The target is a DUF465 domain-containing protein from Nitrososphaerota.

Target sequence: MADLPKNFPEYLIMYKTLNNKIHELKEKENDMEDKKIIEENQLKIKTYQMEINRIKALFPEKFFDEKF

Starting nanobody (VHH) sequence: DVQLVESGGGLVQPGGSLRLSCAASGFSISEYWLGWFRQAPGKEREFIGAIARSGRRTWYAYSEKGRFTISRDNSKNTLYLQMNSLRPEDTAVYYCAAFLLSSDGNDLTIYWGQGTLVTVSS

Modelled complex:
């Protein structure tokens, strides 16, 4: 049974920060024409998403669900 | 303005009980995750437990399981912590907190209370 991690406020801050980074990259992508830069940003987005998933795994199932 | 105010702290003998309250003003707690934390002198802030927005799910630190009960009353805009079987090591300043994370994960709001002192001593 998963409990809340010891330092969950800090993990929530990291979660928000990573989502902000992804949001910024996706907004910049709309203004980009260079295919290499777009691919580099997509790799960054994937890396940030992987870290987000690791953070979510520290929390109880469905903790981040809107209705929970 | 937004404020969380803890109350109910004080001096209690070992084995005793206390009920802490955390009253919110300037916002409705109904959309917030609520939690209790404590900090003893010279130690890091310690998570005690949390309660979901719906009130149907609670989480407790493993070491505190069975002695403490978290509840919320949205109509009174208040969070509670019932503490039983108190021990000298429970002596700390107790803080309530409210957390709101937006559905897209881009916005996080955290409110902290000022703290209320609980002293467990003979």
């Amino acid at each position: 049974m998963a409990d809340l991690p010891k330092n969950f406020p800090e993990y929530l801050i990291m979660y928000k920060t990573l989502n902000n980074k992804i949001h910024e990259l996706k907004e910049k992508e709309n203004d980009m024409e260079d295919k290499k830069i777009i691919e580099e940003n997509q790799l960054k987005i994937k890396t940030y998403q992987m870290e987000i998933n690791r953070i979510k795994a520290l929390f109880p199932e469905k903790f981040f669900d809107e209705k929970f | 303005d937004v404020q969380l105010v803890e109350s109910g702290g004080g001096l209690v003998q070992p084995g005793g009980s206390l009920r802490l309250s955390c009253a919110a003003s300037g916002f409705s707690i109904s959309e917030y995750w609520l939690g209790w934390f404590r900090q003893a002198p010279g130690k890091e802030r310690e998570f005690i437990g949390a309660i979901a927005r719906s009130g149907r799910r609670t989480w407790y630190a493993y070491s505190e399981k069975g002695r403490f009960t978290i509840s919320r009353d949205n109509s009174k805009n208040t969070l509670y912590l019932q503490m039983n079987s108190l021990r000298p090591e429970d002596t700390a300043v107790y803080y309530c907190a409210a957390f709101l994370l937006s559905s897209d994960g881009n916005d996080l709001t955290i409110y902290w209370g000022q703290g209320t002192l609980v002293t467990v001593s003979s």

None of these binders has been made or assayed, and all structures and effects on binding are computed predictions.

## Design 1: Trp59Leu

With Trp59Leu, predicted binding is far weaker than for the starting nanobody, which remains the running best. The CDR2 tryptophan lies against target Asp3, Leu4 and Pro60, while the leucine variant cannot be placed reliably. In this background, the interface probably depends on the broad indole ring bridging distant parts of the target chain.

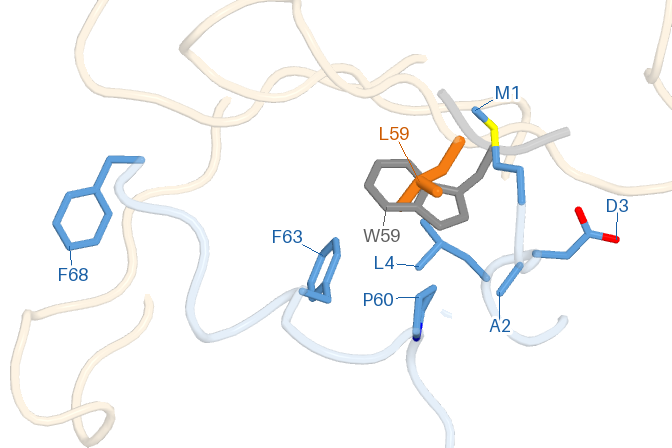
Trp59Leu near target Asp3, Leu4 and Pro60, with the old side chain gray, the new one orange and target residues blue. Only one of the repeated predictions is pictured each time, with dashes for its possible hydrogen bonds; some don't hold up in repeat predictions, and the text doesn't count them.

## Design 2: Asp104Tyr + Gly105Met

Asp104Tyr + Gly105Met is expected to be a much weaker binder than the running best. In CDR3, Asp104 grazes target Asn19, and Gly105 sits close to target Tyr15, Lys16 and Asn19. The mutant has no dependable modelled position. Larger side chains may crowd the loop, but their separate effects are unknown.

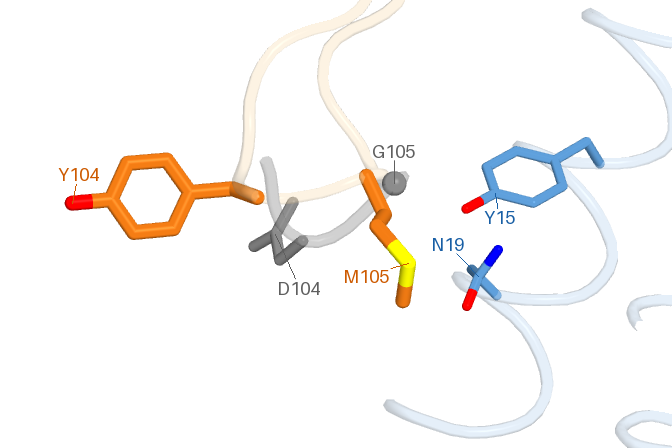
Asp104Tyr + Gly105Met beside target Tyr15 and Asn19.

## Design 3: Arg57Ser + Asp107Gly

Predicted affinity is far lower with Arg57Ser + Asp107Gly. In the running best, CDR2 Arg57 rests on target Phe68 and CDR3 Asp107 brushes target Lys16; the mutant's contacts are uncertain. Serine may be too short to reach the ring, glycine may loosen CDR3, or both.

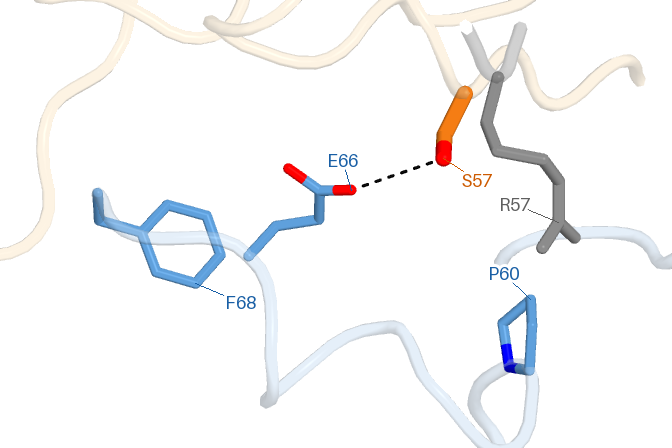
Arg57Ser with target Pro60, Glu66 and Phe68.

## Design 4: Trp59Tyr

Trp59Tyr makes the nanobody much less likely to bind, by the model. No reliable complex emerges to show whether tyrosine keeps tryptophan's contacts with target Asp3, Leu4 and Pro60. Aromatic character alone appears insufficient in the starting background.

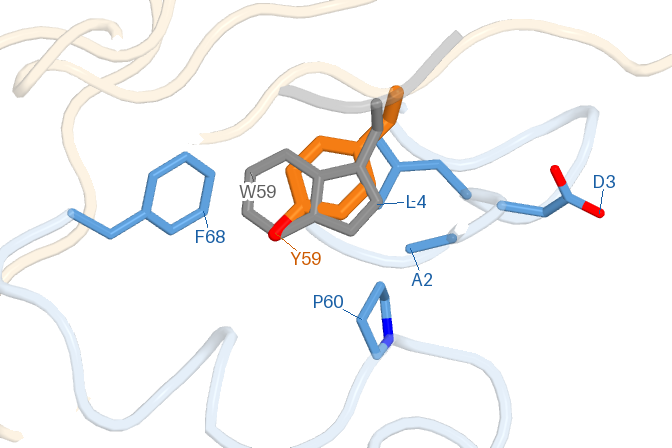
Trp59Tyr near target Asp3, Leu4 and Pro60.

## Design 5: Arg53Tyr + Trp59Val

Arg53Tyr + Trp59Val gives far weaker predicted binding than the running best. The pair removes both the indole and a CDR2 arginine that hydrogen-bonds to the target backbone at Asp65 and Glu66. The new side chains cannot be located with confidence, and either loss could contribute.

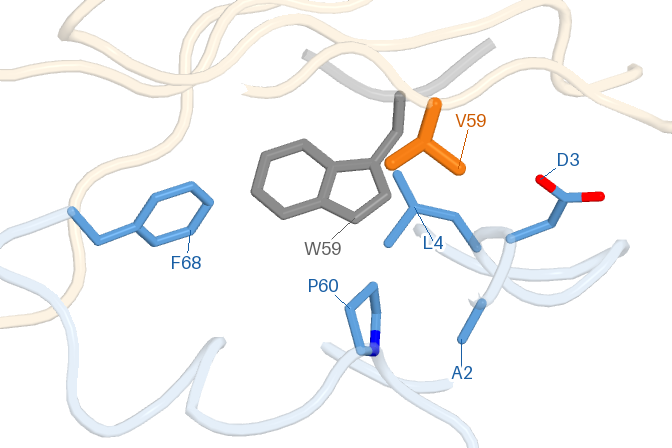
Trp59Val with target Asp3, Leu4 and Pro60.

## Design 6: Leu108Val

For Leu108Val, predicted affinity is much lower. CDR3 Leu108 nestles against Leu12, Ile13 and Lys16 on a target helix. Valine is also hydrophobic, but it is shorter and branches nearer the backbone, so it may fail to reach this patch. The modelled complex is too uncertain to confirm that.

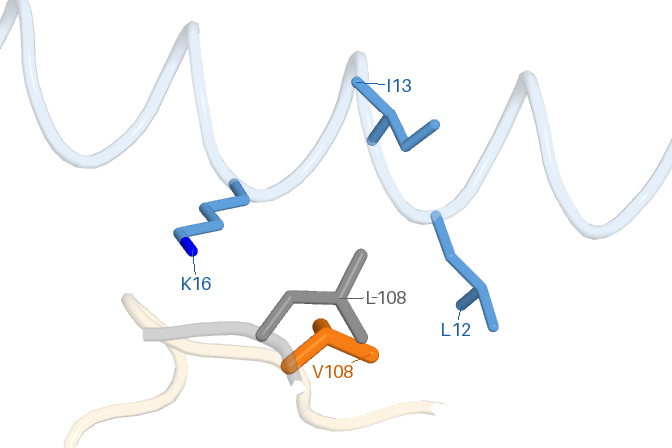
Leu108Val beside target Leu12, Ile13 and Lys16.

## Design 7: Arg57Trp

Arg57Trp is expected to be a far weaker binder, so the start is still the running best. Arginine's flexible chain lies along target Phe68, whereas the tryptophan variant finds no convincing placement. A rigid indole may fit poorly here, even next to an aromatic partner.

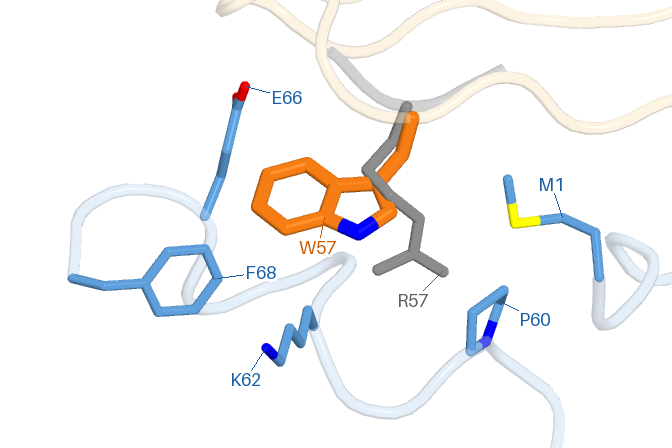
Arg57Trp near target Pro60, Glu66 and Phe68.

## Design 8: Asn106Arg

With Asn106Arg, predicted affinity is far higher, and this design becomes the running best. The CDR3 asparagine contacts target Asn19 and hydrogen-bonds with target Asn20. Arginine lies against both, keeps the backbone hydrogen bond to Asn20, and extends to target His23, which it touches and hydrogen-bonds. The gain probably comes from a long, polar-tipped side chain reaching another turn of the helix.

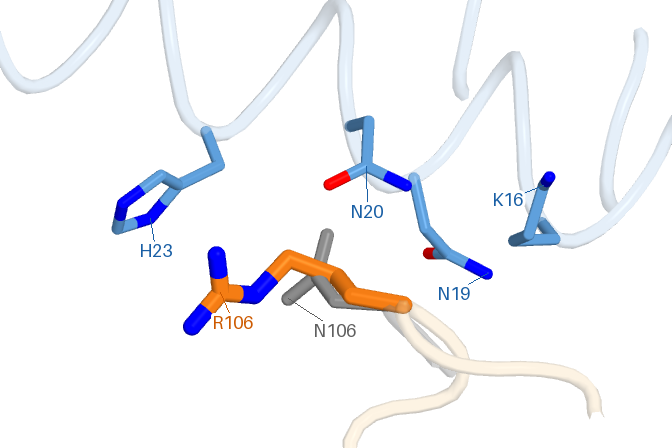
Asn106Arg with target Asn19, Asn20 and His23.

## Design 9: Trp33Leu

Adding Trp33Leu makes predicted binding stronger, and it joins Asn106Arg in the running best. The CDR1 tryptophan meets target Phe63 and Phe68, while leucine meets target Phe8 and Phe68. Binder Leu101 also gains contact with Phe68, although binder Arg53 loses hydrogen bonds to the target backbone at Glu66 and Phe68. The smaller side chain may let the hydrophobic cluster settle well enough to outweigh that loss.

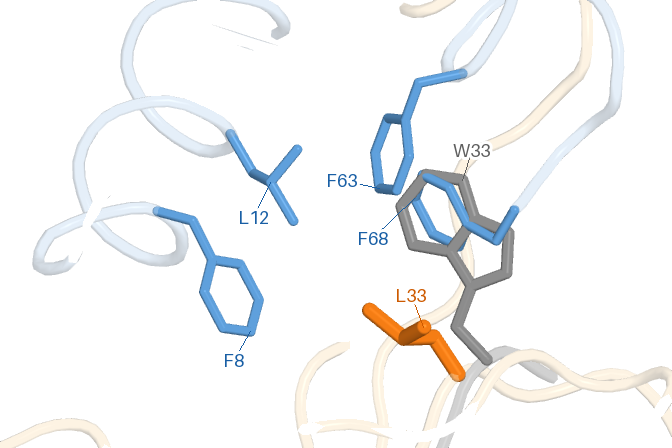
Trp33Leu among target Phe8, Leu12, Phe63 and Phe68.

## Design 10: Gly105Ile

By the model, Gly105Ile is much less likely to bind than the running best. Glycine's backbone hydrogen-bonds to target Asn19. Isoleucine instead presses against target Tyr15 and Asn19, and binder Arg106 loses its backbone hydrogen bond to target Asn20. The added bulk seems to hold the loop away from its polar partners.

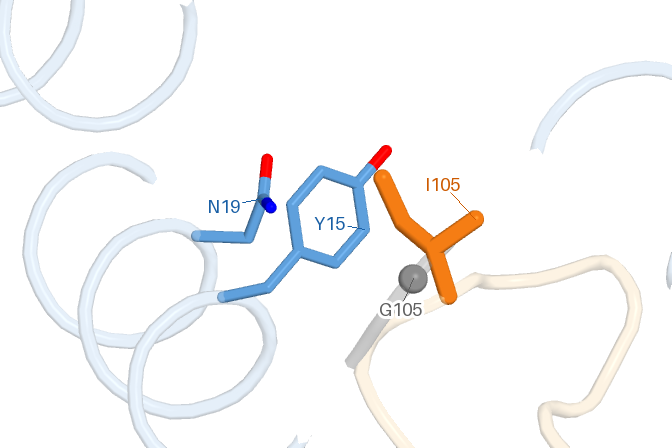
Gly105Ile beside target Tyr15 and Asn19.

## Design 11: Arg53Asn + Trp59Leu

Arg53Asn + Trp59Leu leaves predicted affinity about the same and is not kept. Binder position 53 makes only glancing contact before and after. Trp59 covers target Asp3, Leu4, Pro60 and Phe63, whereas Leu59 meets target Leu4 and Phe68. Target Phe68 trades binder Leu33 and Leu101 for Ala52 and Arg57, and binder Leu33 picks up target Phe63.

The contrast with design 1 suggests that the need for tryptophan depends on context. The mutations already carried forward may supply the tolerance, though Arg53Asn could also contribute.

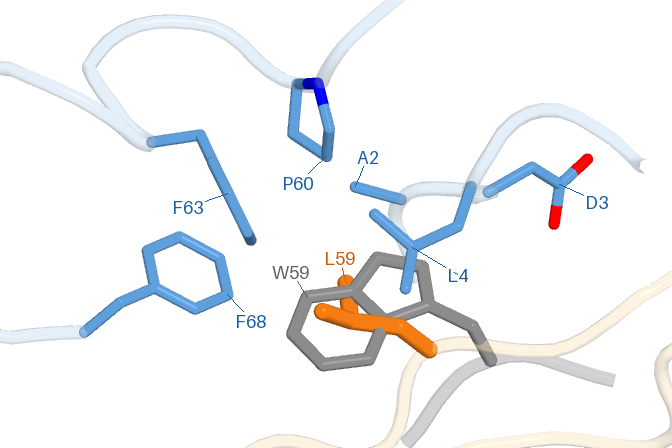
Trp59Leu with target Leu4, Pro60, Phe63 and Phe68.

## Design 12: Trp59Tyr + Asp107Lys

Predicted binding is essentially unchanged by Trp59Tyr + Asp107Lys, and the running best stands. Tyrosine retains target Leu4, Pro60 and Phe63 but gives up Asp3. Binder position 107 only skims target Lys16 with either charge, which argues against an important salt bridge. Again, a smaller residue 59 is tolerated in an altered background.

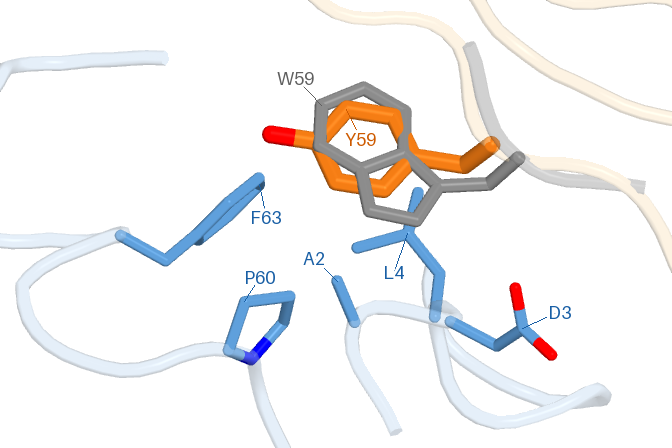
Trp59Tyr near target Asp3, Leu4, Pro60 and Phe63.

## Design 13: Leu100Tyr

Leu100Tyr is expected to bind about as well as the running best and is not carried forward. Both side chains at this CDR3 position make only marginal contact with target Phe68, so the ring apparently adds little.

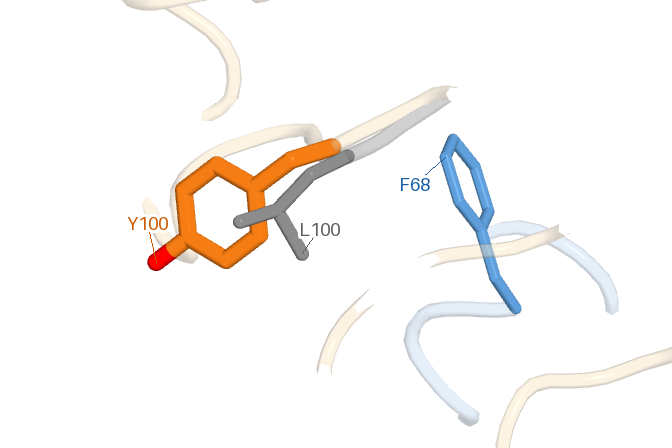
Leu100Tyr beside target Phe68.

## Design 14: Glu31Ile

With Glu31Ile, predicted affinity holds roughly level, and the running best keeps glutamate. Neither residue at this CDR1 position contacts the target consistently. Binder Arg53 comes to rest against target Phe68, without evident benefit.

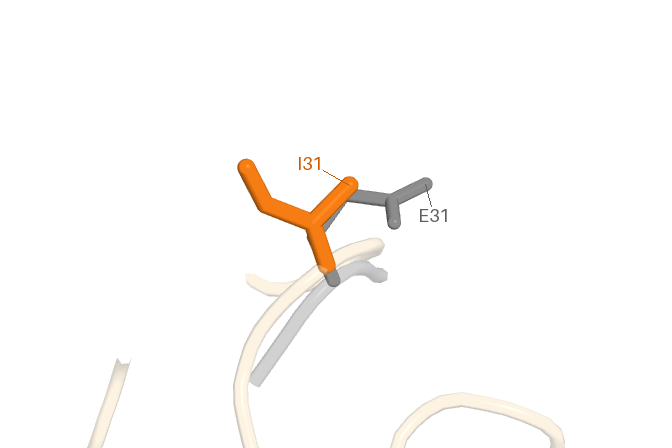
Glu31Ile, with no target residue near enough to be drawn.

## Design 15: Leu101Met

Leu101Met is about as likely to bind as the running best, by the model, and is not adopted. The CDR3 leucine touches target Tyr15, Phe64 and Phe68, while methionine touches target Leu12 and Tyr15. One set of hydrophobic contacts appears to substitute for another.

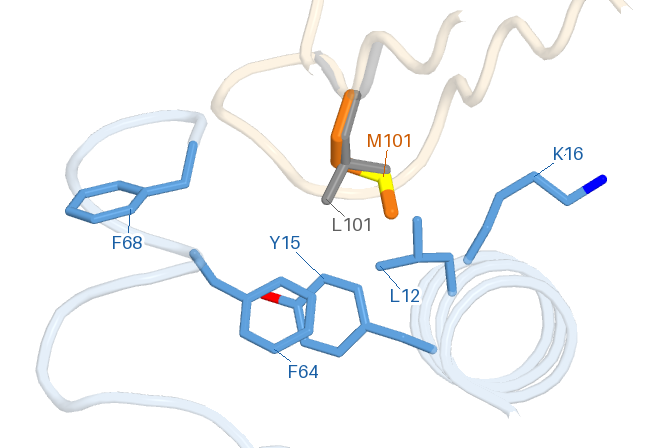
Leu101Met among target Leu12, Tyr15, Phe64 and Phe68.

## Design 16: Leu101Ile

Leu101Ile makes little difference to predicted binding, so leucine stays. Isoleucine preserves contact with target Tyr15 and Phe68 but loses Phe64. Together with the methionine variant, this suggests that a medium-sized hydrophobic group against Tyr15 suffices, with some freedom in shape.

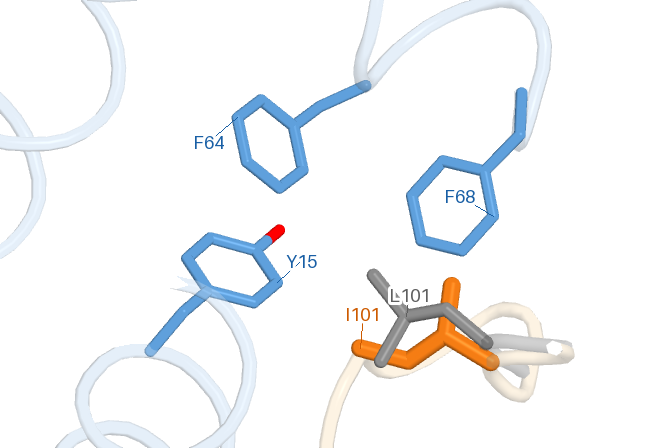
Leu101Ile with target Tyr15, Phe64 and Phe68.

## Design 17: Ala52Asn + Ser54Thr

Ala52Asn + Ser54Thr is expected to be a stronger binder, and both mutations enter the running best. Their own contacts do not explain the gain: before and after, CDR2 position 52 just grazes target Phe68 and position 54 has no lasting target partner.

Elsewhere, binder Glu31 gains a salt bridge with target Lys67, and binder Arg53 settles against target Lys67 and Phe68. The pair may act by repositioning its neighbors, but neither mutation can be credited alone.

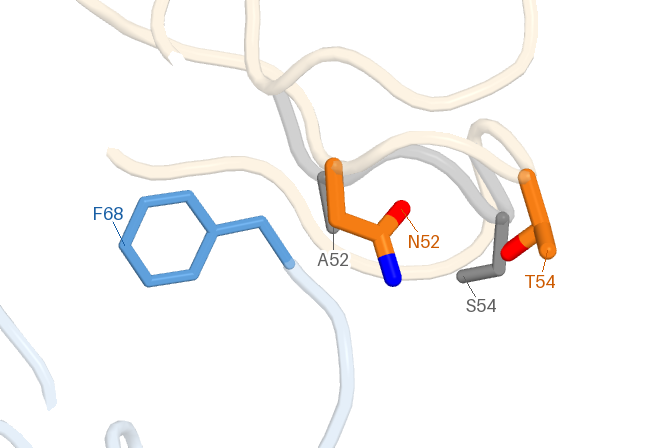
Ala52Asn + Ser54Thr near target Phe68.

## Design 18: Asp104Tyr + Arg106Asn

With Asp104Tyr + Arg106Asn, predicted affinity is far lower than for the running best. Binder position 104 stays in slight contact with target Asn19. Asn106 keeps the backbone hydrogen bond to target Asn20 but loses arginine's fit along target Asn19, Asn20 and His23, and its hydrogen bond to His23. The salt bridge from binder Glu31 to target Lys67 disappears, while one forms from binder Arg57 to target Glu66.

Design 8 makes the loss of arginine a likely cause, although a cost from Asp104Tyr cannot be excluded.

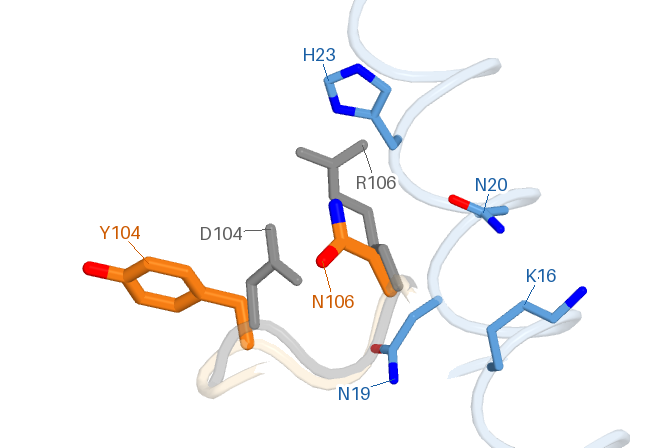
Asp104Tyr + Arg106Asn with target Asn19, Asn20 and His23.

## Design 19: Asp107Val

Predicted binding is much weaker with Asp107Val, which is not kept. Aspartate lightly touches target Lys16, but valine meets target Ala2, Leu4 and Phe8 because the nanobody is modelled in a different orientation. Since lysine is tolerated here in design 12, the position seems to favor a polar side chain more than a particular charge.

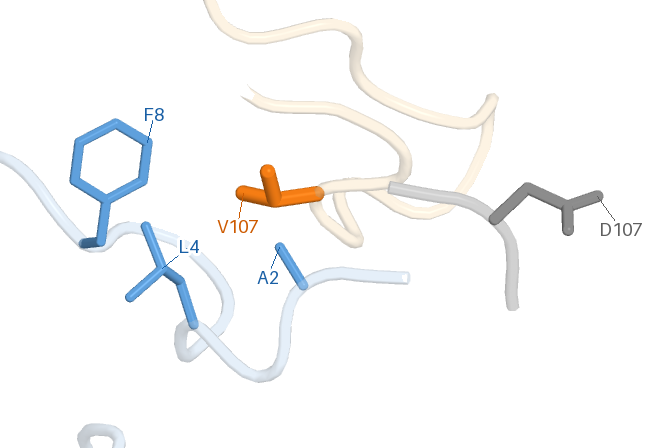
Asp107Val near target Ala2, Leu4 and Phe8, with the old binder superimposed on the new pose.

## What the predictions favor

The best design overall is design 17, which carries Trp33Leu + Ala52Asn + Ser54Thr + Asn106Arg. Its predicted affinity is far higher than that of the start, and its interface is modelled with confidence.

Final sequence: DVQLVESGGGLVQPGGSLRLSCAASGFSISEYLLGWFRQAPGKEREFIGAINRTGRRTWYAYSEKGRFTISRDNSKNTLYLQMNSLRPEDTAVYYCAAFLLSSDGRDLTIYWGQGTLVTVSS

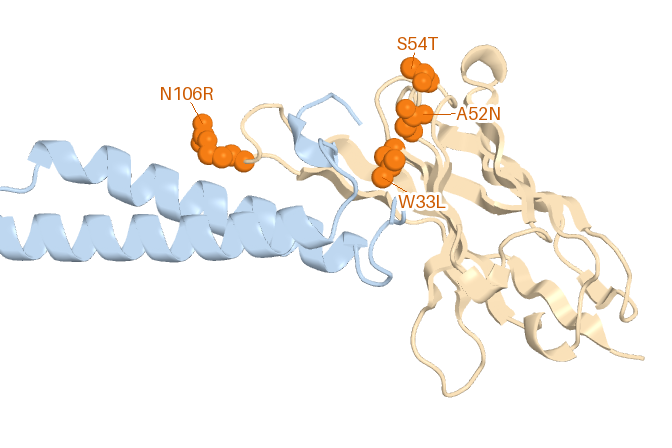
The whole final complex, with the target pale blue, the binder pale orange and side chains that differ from the start as orange spheres.

The predictions favor a broad hydrophobic surface with polar contacts at its edges. Binder Leu33, Phe99 and the framework residues Phe37 and Phe47 gather around target Phe8. Of these, only position 33 is varied, and leucine does better there than tryptophan. Binder Leu108 and Ile110 cover target Ile13, while position 101 accepts leucine, isoleucine or methionine against target Tyr15. Tryptophan is the most dependable choice at binder position 59, across target Leu4 and Pro60, with leucine or tyrosine tolerated only alongside other mutations.

At one edge, the model favors a long arginine at binder position 106 to reach target His23, and glycine at 105, which probably lets the backbone approach target Asn19 and Asn20. At the other, binder Asn52 and Thr54 are favored as a pair, with Glu31 and Arg53 engaging target Lys67.

The binder changes to avoid, by these predictions, are bulk at 105, a return to asparagine at 106, hydrophobic valine at 107, shortening Leu108 to valine, and tryptophan in place of Arg57.